User: The target is a bacterial C40 family peptidase: MTQTESAILAHARRCAPAESCGFVISTPEGEWYIPCVNISAEPEAYFRIAPEDWLRAEMQVEFVALVHSHPGGLAWLSEADRRLQIKSALSWWLVWRAEINKFLCVTP

The starting antibody Fv, numbered sequentially along each chain, is: VH: QVQLVQSGAEVKKPGASVKVSCKASGYTYKHANYNWVRQAPGQGLEWMGDITYKNGYPQYDKKFQGRVTMTRDTSISTAYMELSRLRSDDTAVYYCARDNFLFGYGGEMEVWGQGTTVTVSS VL: DIQMTQSPSFLSASVGDRVTITCRASQGVERLLAWYQQKPEKAPKRLIYAVDNLDSGVPSRFSGSGSGTEFTLTISSLQPEDFATYYCQQDLRTPDTFGQGTKLEIK

Folding the sequences together gives this model.
């Protein structure tokens, strides 16, 4: 288990029963997990990240994946998650019961 | 804070093409998705297609397939919609609207441009 | 394609009234359902995303509800600035589709 994966799982545990969210970024020093605050009005079912935090990060780094958790949900992306993933043009990693399921970005 | 500014009104003859631009003022998210929606006079909203800003992948409504081309130029933060073989029933206001899926749910069509009136007349 | 049907298409009401607009999808759209307000000569403005989440700055008199194929927008006490055309929209499947609109006018 990588340092990035350990950080992802720890963040998901801290947020439960709310969904955790964040990003994996690539730097010259390697991959890192950036935990974000879920500001959704329904955080046990959805995630939403403050735009100000993303604006600053997006200007400075290349994203590897968007990460979120399903503490009470399924081990796979819902149809809605998959739709959003396609539109985002990012890989999405999903935390489910201490597992990290990686769903690669694919173009149609 | 972010505004989408569209190009000015166009008057075209049937058979011509029109290319509408949509420029983001301020910071442009690399993972934004730009939608194009039109509205004929007195009518409802009609989705034409979208394009993912980062990878340039368009998706079109079948009604416009073969006549519409959506592109973007990341160096100037601008998305484009070109509609060819114009007919009088293409007279409409054309809007761009931006999604941002990095924020999770709630990013769909969050910001709209002011609209571009395209008039197609003989 | 997913068809979005609004009901009613036209509604006349008075300031202070409670108004409900219904949107029906031809197949399930999960929670990728939004509501837009459009005033004459203006771009649409999103009011609600993901069925029932109010956008920032939208007055609390607006609310959304529903699931599956049937969704509602409610305005609990109409104000003069609420007279506009309202659209629902699904973004689960391409093509993204709007309802035909509900024009809300002063009685």
């Amino acid at each position: 288990m990588t340092q990035t994966e350990s950080a992802i799982l720890a963040h998901a545990r801290r947020c439960a029963p709310a969904e955790s969210c964040g990003f994996v970024i690539s730097t010259p020093e390697g991959e890192w997990y950036i935990p974000c605050v879920n500001i959704s009005a329904e955080p046990e079912a959805y995630f939403r990240i403050a735009p100000e935090d993303w604006l600053r990060a997006e200007m400075q780094v290349e994203f590897v994946a968007l990460v979120h958790s399903h503490p009470g949900g399924l081990a796979w992306l819902s149809e809605a998650d998959r739709r959003l993933q396609i539109k985002s043009a990012l890989s999405w990693w999903l935390v489910w019961r201490a597992e990290i399921n990686k769903f690669l970005c694919v173009t149609p | 804070q972010v505004q989408l500014v569209q190009s000015g009104a166009e008057v075209k003859k049937p058979g011509a093409s029109v290319k509408v631009s949509c420029k983001a003022s301020g910071y442009t998210y690399k993972h934004a998705n730009y939608n194009w929606v039109r509205q004929a006079p007195g009518q409802g909203l009609e989705w034409m297609g979208d394009i993912t800003y980062k990878n340039g992948y368009p998706q079109y409504d079948k009604k416009f397939q073969g006549r519409v081309t959506m592109t973007r130029d990341t160096s100037i933060s601008t998305a484009y919609m070109e509609l060819s073989r114009l007919r009088s029933d293409d007279t409409a206001v054309y809007y761009c609207a931006r999604d941002n899926f990095l924020f999770g749910y709630g990013g769909e069509m969050e910001v709209w441009g002011q609209g571009t009136t395209v008039t197609v007349s003989s | 394609d997913i068809q979005m049907t609004q009901s009613p298409s036209f509604l006349s009401a008075s300031v202070g009234d409670r108004v409900t607009i219904t949107c029906r999808a031809s197949q399930g759209v999960e929670r990728l359902l939004a509501w837009y307000q459009q005033k004459p000569e203006k771009a649409p403005k999103r009011l609600i995303y993901a069925v029932d989440n109010l956008d920032s700055g939208v007055p609390s008199r607006f609310s959304g509800s529903g699931s599956g194929t049937e969704f509602t927008l409610t305005i609990s006490s109409l104000q003069p600035e609420d007279f506009a055309t309202y659209y629902c929209q699904q973004d689960l499947r391409t093509p993204d589709t709007f309802g035909q609109g509900t024009k809300l006018e002063i009685k």

All structures and binding changes here are computed predictions, unconfirmed by measurement.

What does heavy-chain N35D + light-chain R31E do?

Advisor: It is predicted to leave binding about the same, so the starting design remains the parent. In CDR-L1, light-chain R31 forms a salt bridge with target E42 and a hydrogen bond with target Y46. Glutamate loses both but still rests against Y46, suggesting that those polar links are dispensable here. The heavy-chain edit removes only a glancing contact with target K87.

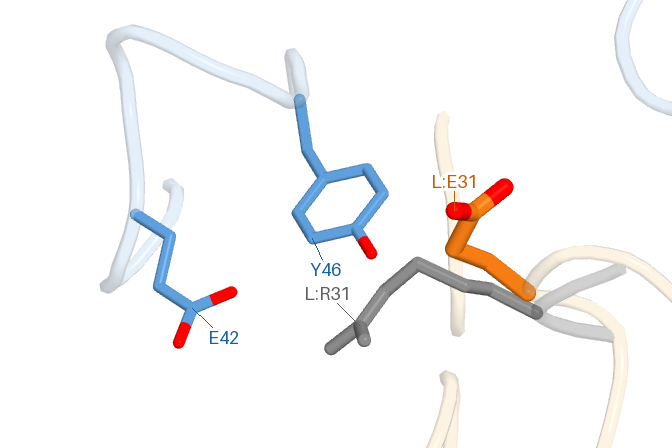
Light-chain R31E is shown with the old side chain gray, the new one orange, and target E42 and Y46 blue. Dashes in these pictures mark polar contacts in a single prediction; the text goes by what most predictions agree on, which may be fewer bonds.

User: What about heavy-chain Y27V + K30E?

Advisor: Predicted binding hardly moves, and neither edit is kept. Both lie in CDR-H1. Valine gives up the tyrosine's packing against target L55, E58 and M59, while glutamate loses the lysine's salt bridge to target E62 and its backbone hydrogen bond to E58. A new salt bridge between heavy-chain D50 and target R83 may partly compensate.

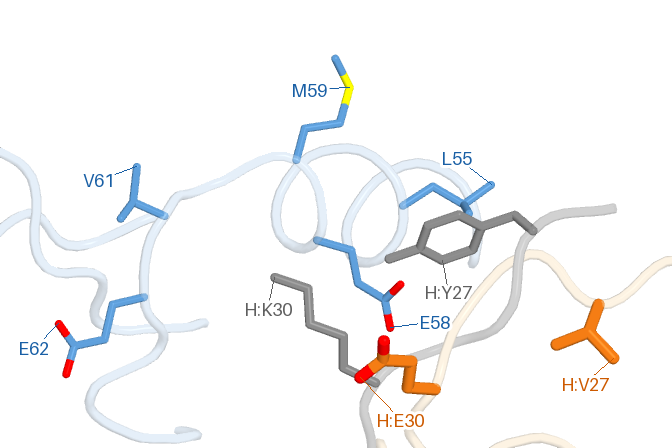
Heavy-chain Y27V + K30E is shown beside target L55, E58, M59 and E62.

User: And heavy-chain Y29D + light-chain R31L?

Advisor: Binding is predicted to stay roughly level, so the parent stands. The heavy-chain aspartate loses the tyrosine's contact with target E58. The light-chain leucine cannot pair with target E42 but still lies against Y46. As with glutamate at that position, retaining the packing may be enough.

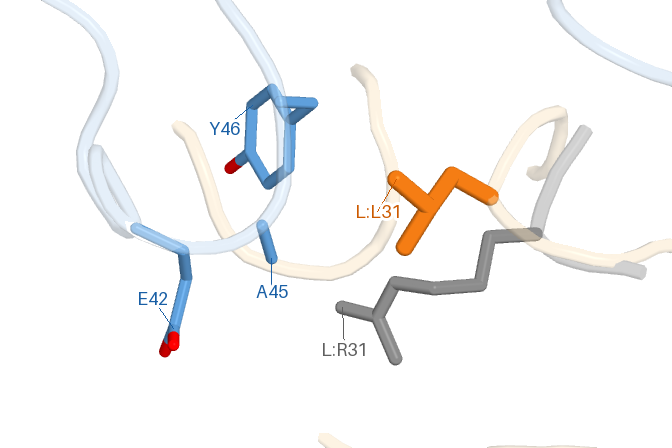
Light-chain R31L appears with target E42, A45 and Y46.

User: How does light-chain N53E + D96G fare?

Advisor: This mutant is predicted to bind much like the parent and is set aside. In CDR-L2, the asparagine only grazes the target, whereas glutamate hydrogen-bonds to target S40 and the backbone of A41. In CDR-L3, glycine removes the aspartate's salt bridges to target R83 and K87. Gain and loss may cancel.

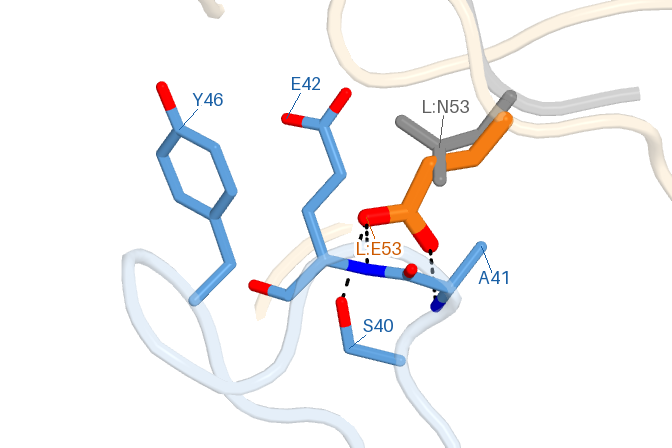
Light-chain N53E is drawn with target S40, A41, E42 and Y46.

User: What happens with heavy-chain Y29F + Y53A + M109T and light-chain D91S?

Advisor: The combination is predicted to boost binding and becomes the parent. Heavy-chain F29 keeps the tyrosine's contact with target E58 and adds L55, a suitable neighbor for a nonpolar ring. Light-chain S91 retains a backbone hydrogen bond to target R83 but gives up salt bridges to R83 and K87. Heavy-chain positions 53 and 109 make no lasting target contact before or after. Better nonpolar packing may contribute, but no single edit can be credited.

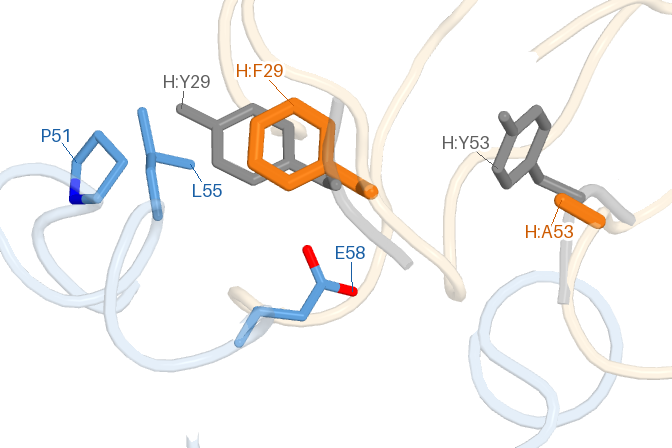
Heavy-chain Y29F + Y53A is shown with target P51, L55 and E58.

User: What does light-chain E30D + T94D do?

Advisor: A boost in binding is predicted, and both edits carry forward. Light-chain E30 holds its negative charge near target E79. The shorter aspartate avoids that, stays against target A80, and trades a hydrogen bond to the A80 backbone for one to Y46. Light-chain D94 loses the threonine's hydrogen bond to target R83. Relief of repulsion is a plausible reason, although the edits are not tested separately.

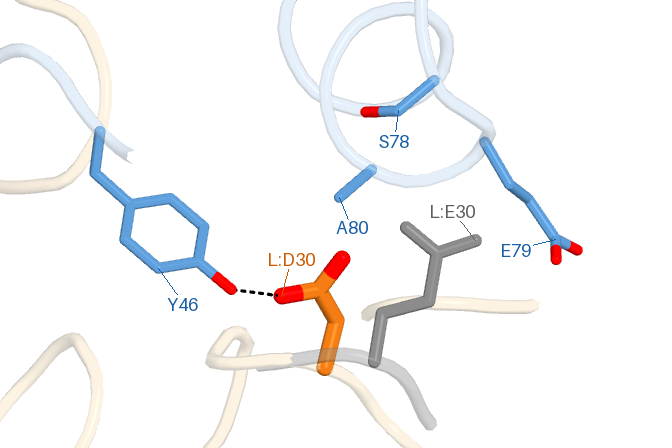
Light-chain E30D appears beside target Y46, E79 and A80.

User: And heavy-chain Y27V + A53Y?

Advisor: This pair is predicted to boost binding, making it the new parent. Valine sheds the tyrosine's packing against target L55, R56 and M59 and its hydrogen bond to the L55 backbone. The restored heavy-chain Y53 has no stable target contact, so the edited residues' own contacts do not explain the gain. The effect may be indirect: nearby in CDR-H2, heavy-chain T52 now meets target K87, and heavy-chain Y57 meets target I86 and V106.

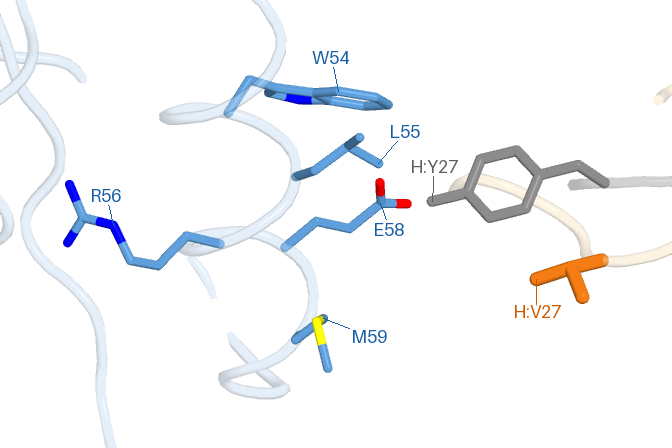
Heavy-chain Y27V is drawn with target L55, R56 and M59.

User: What about heavy-chain G104V + light-chain D30Y?

Advisor: It is predicted to diminish binding sharply, so the parent stays. In CDR-H3, valine presses against target F47 and L84, which glycine only brushes. Meanwhile, heavy-chain F103 loses its backbone hydrogen bond to target I49, and heavy-chain L102 leaves target F23 and L90. The added bulk may displace the loop. The light-chain tyrosine lies against target E79 and A80 but lacks the aspartate's hydrogen bond to Y46, which could also matter.

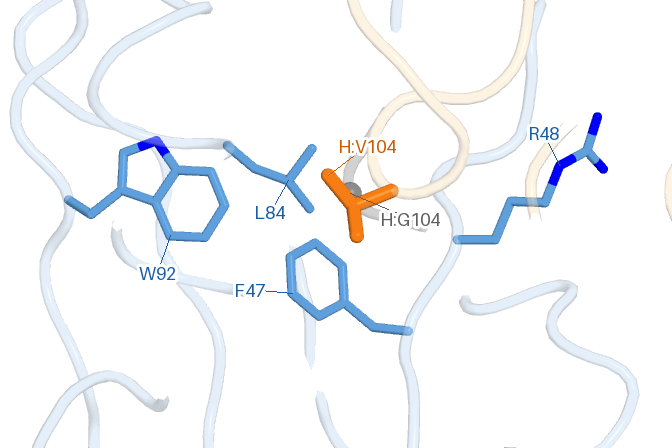
Heavy-chain G104V is shown among target F47, R48, L84 and W92.

User: How does heavy-chain G104Y with light-chain R31S + L32P + N53K fare?

Advisor: Predicted binding is greatly diminished, and the mutant is dropped. No reliable bound arrangement emerges, so its contacts are unknown. In the parent, light-chain R31 engages target E42 and Y46, light-chain L32 covers target A80, R83 and L84, and light-chain N53 grazes target R48. Proline might distort CDR-L1, and tyrosine might crowd the glycine's site in CDR-H3.

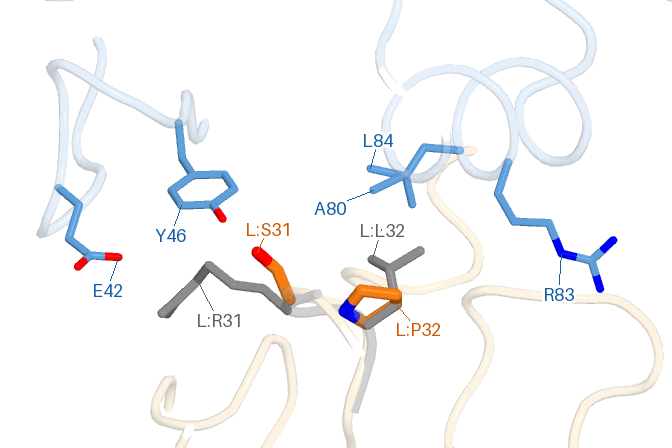
Light-chain R31S + L32P is laid onto the parent's pose beside target E42, Y46, A80, R83 and L84.

User: What does heavy-chain D50W + L102W do?

Advisor: These edits are predicted to diminish binding and are not kept. Heavy-chain L102 fits a hydrophobic patch of target F23, W54, F63 and L90. Tryptophan instead lies against target P51 and W54, perhaps because it is too large for the same spot. At heavy-chain position 50, a salt bridge to target K87 gives way to packing against I86 and K87.

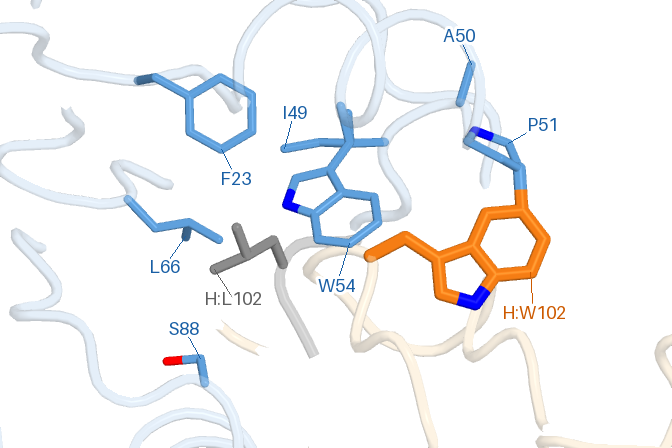
Heavy-chain L102W appears with target F23, P51 and W54.

User: And heavy-chain K30L with light-chain L32M + L92Y + D94A?

Advisor: The set is predicted to diminish binding substantially, leaving the parent in place. The heavy-chain leucine loses the lysine's salt bridge to target E62 and hydrogen bond to the V61 backbone. Light-chain M32 keeps the same partners, light-chain Y92 adds a hydrogen bond to target E79, and light-chain position 94 still only skims target R83. These changes hardly explain so large a drop, though heavy-chain L102 also slips off target W54 and L90.

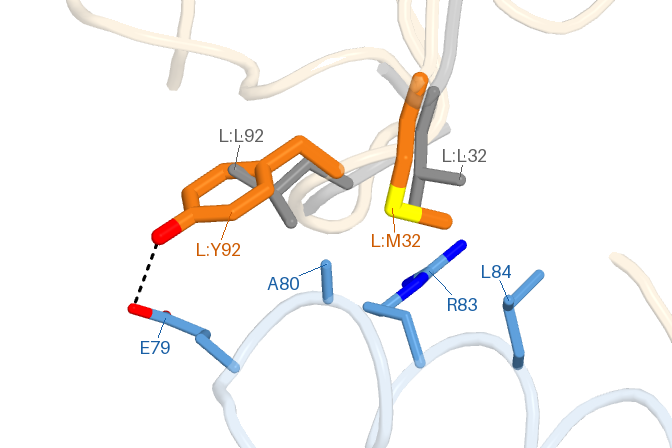
Light-chain L32M + L92Y is shown with target E79, A80, R83 and L84.

User: What about heavy-chain Y105Q with light-chain D30E + S91D + D94V?

Advisor: Binding is predicted to diminish steeply, and nothing carries forward. Heavy-chain Y105 nestles among target Y46, F47, A80 and L84, pairs backbones with F47 and hydrogen-bonds to D81. Glutamine retains only the Y46 packing. Light-chain E30 again approaches the like-charged target E79, light-chain D91 regains a salt bridge to target K87, and light-chain position 94 remains peripheral. Losing the tyrosine's network probably contributes, though it is not isolated.

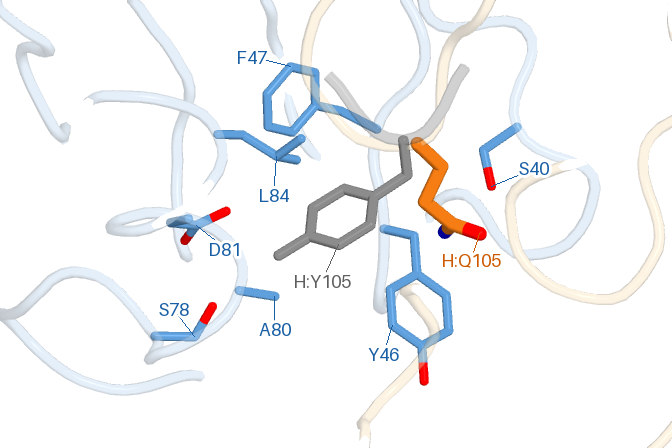
Heavy-chain Y105Q is drawn with target Y46, F47, A80, D81 and L84.

User: How does heavy-chain N33D + T52D + F103M with light-chain R93H fare?

Advisor: It is predicted to diminish binding greatly and is discarded. The heavy-chain aspartates lose the asparagine's hydrogen bond to the target K87 backbone and the threonine's packing against K87 and A89. Methionine preserves the phenylalanine's backbone pairing with target I49 but not its packing there. The light-chain histidine gives up the arginine's salt bridge to target E79. These scattered losses may add up.

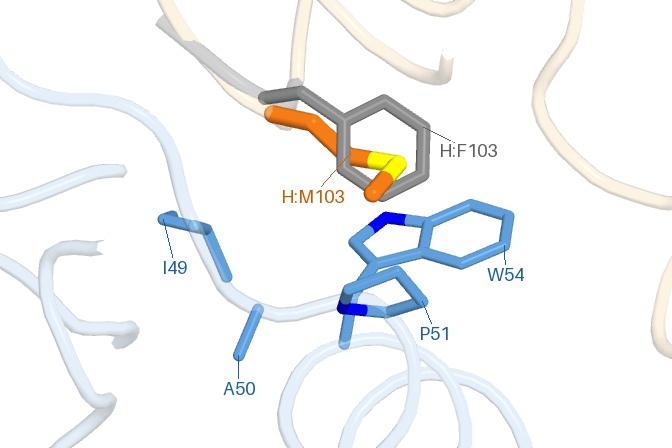
Heavy-chain F103M appears beside target I49, P51 and W54.

User: And heavy-chain F103L with light-chain Y49W + N53E + R93Q?

Advisor: The prediction is diminished binding, so the parent is retained. The heavy-chain leucine holds target I49 and W54 but, unlike the ring, misses P51. In the light-chain framework, tryptophan exchanges a hydrogen bond to target R48 for contact with L84, while light-chain Q93 loses the salt bridge to target E79. Light-chain E53 gains a salt bridge to target R48 and hydrogen bonds to S40 and A41, apparently too little to compensate.

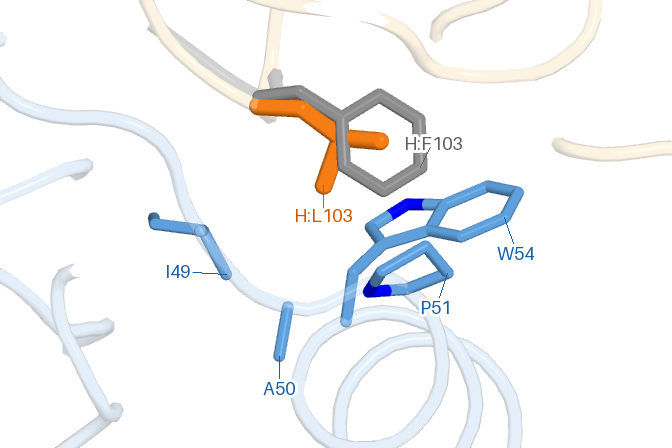
Heavy-chain F103L is shown with target I49, P51 and W54.

User: What happens with heavy-chain N33S + F101P + L102G + F103L?

Advisor: This mutant is predicted to diminish binding severely and is not adopted. Glycine removes the leucine side chain that fills the patch at target F23, W54, F63 and L90, and serine loses the hydrogen bond to the target K87 backbone. Heavy-chain P101 and L103 keep their predecessors' partners. The emptied patch is a likely cause, and proline beside glycine could also change the loop's preferred shape.

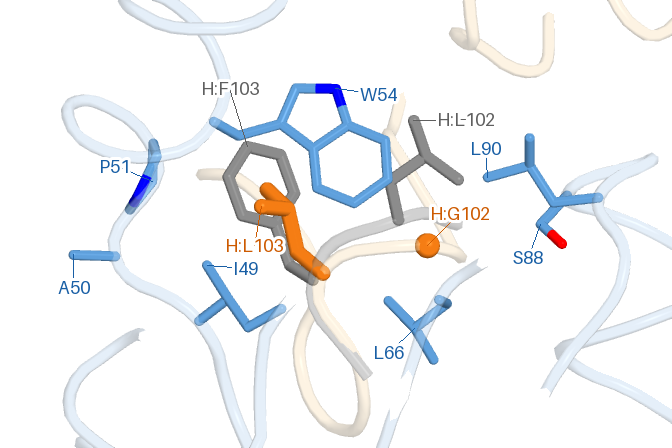
Heavy-chain L102G + F103L is drawn with target I49, P51, W54 and L90.

User: What does heavy-chain F101P + light-chain D30E do?

Advisor: Together they are predicted to diminish binding sharply, so the parent holds. Heavy-chain F101 lies along a target helix at L84, K87 and S88, and here proline no longer reaches L84. The light-chain glutamate loses the hydrogen bond to target Y46 and returns its charge to the vicinity of E79. Both altered packing and repulsion may be involved.

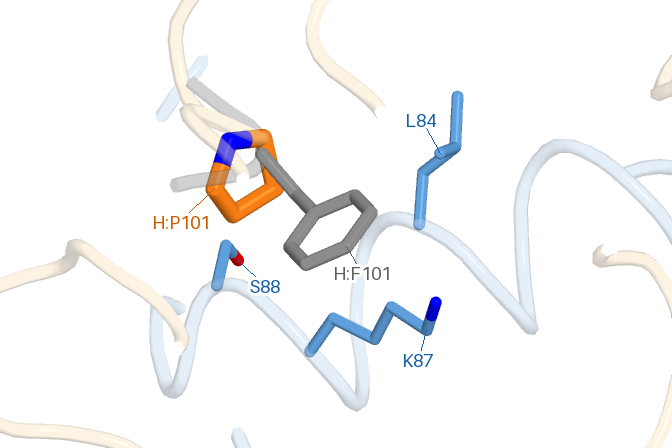
Heavy-chain F101P appears with target L84, K87 and S88.

User: And heavy-chain N33S + F101L with light-chain S91D + D94V?

Advisor: Greatly diminished binding is predicted, and the edits are left behind. Leucine keeps the phenylalanine's contact with target K87 but loses L84 and S88, and the heavy-chain serine again lacks the bond to the K87 backbone. Light-chain D91 swaps a backbone hydrogen bond to target R83 for a salt bridge to K87, while light-chain V94, like the aspartate, only brushes R83. An added charge pair seems unable to offset the lost contacts along this helix.

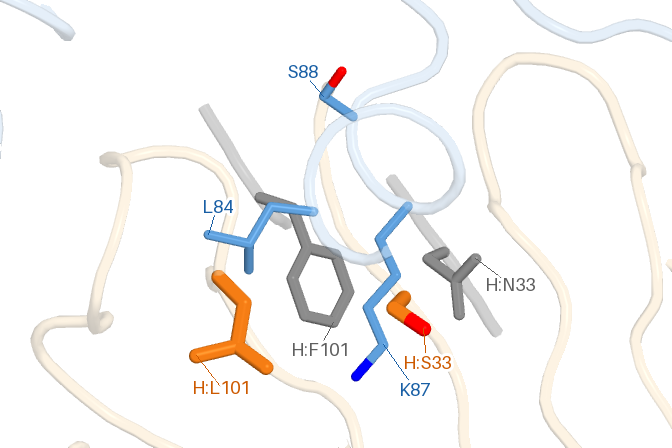
Heavy-chain N33S + F101L is shown beside target L84, K87 and S88.

User: Which design comes out best overall?

Advisor: It is the parent carrying heavy-chain Y27V + Y29F + M109T and light-chain E30D + D91S + T94D, which together are predicted to boost binding greatly over the start. Its modelled interface is confident, and its sequence is: VH: QVQLVQSGAEVKKPGASVKVSCKASGVTFKHANYNWVRQAPGQGLEWMGDITYKNGYPQYDKKFQGRVTMTRDTSISTAYMELSRLRSDDTAVYYCARDNFLFGYGGETEVWGQGTTVTVSS VL: DIQMTQSPSFLSASVGDRVTITCRASQGVDRLLAWYQQKPEKAPKRLIYAVDNLDSGVPSRFSGSGSGTEFTLTISSLQPEDFATYYCQQSLRDPDTFGQGTKLEIK

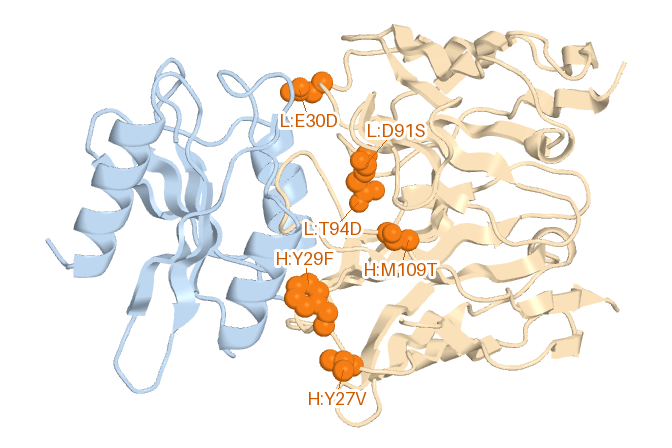
The whole final complex shows the target in pale blue, the binder in pale orange, and side chains that differ from the start as orange spheres.

User: What does this target want from a binder?

Advisor: The predictions favor a closely fitted, hydrophobic CDR-H3, although grouped edits make each position's role an inference. On the heavy chain, that means aromatic F101 along target L84, K87 and S88, medium-sized L102 in the patch around target F23 and L90, and aromatic F103 against target I49, P51 and W54. Heavy-chain G104 leaves room for the loop, and heavy-chain Y105 combines ring packing with hydrogen bonds to target D81.

Around this core, they favor matched polar groups: heavy-chain N33 and D50 at target K87, positive light-chain R93 at target E79, and short light-chain D30 at target Y46. Heavy-chain position 27 needs no ring, and light-chain position 31 tolerates glutamate or leucine.

They argue against enlarging heavy-chain G104, replacing heavy-chain L102 with something much larger or smaller, removing the core's aromatic rings, or extending a negative charge toward target E79. Extra salt bridges do not rescue predicted binding in mutants that disturb this core.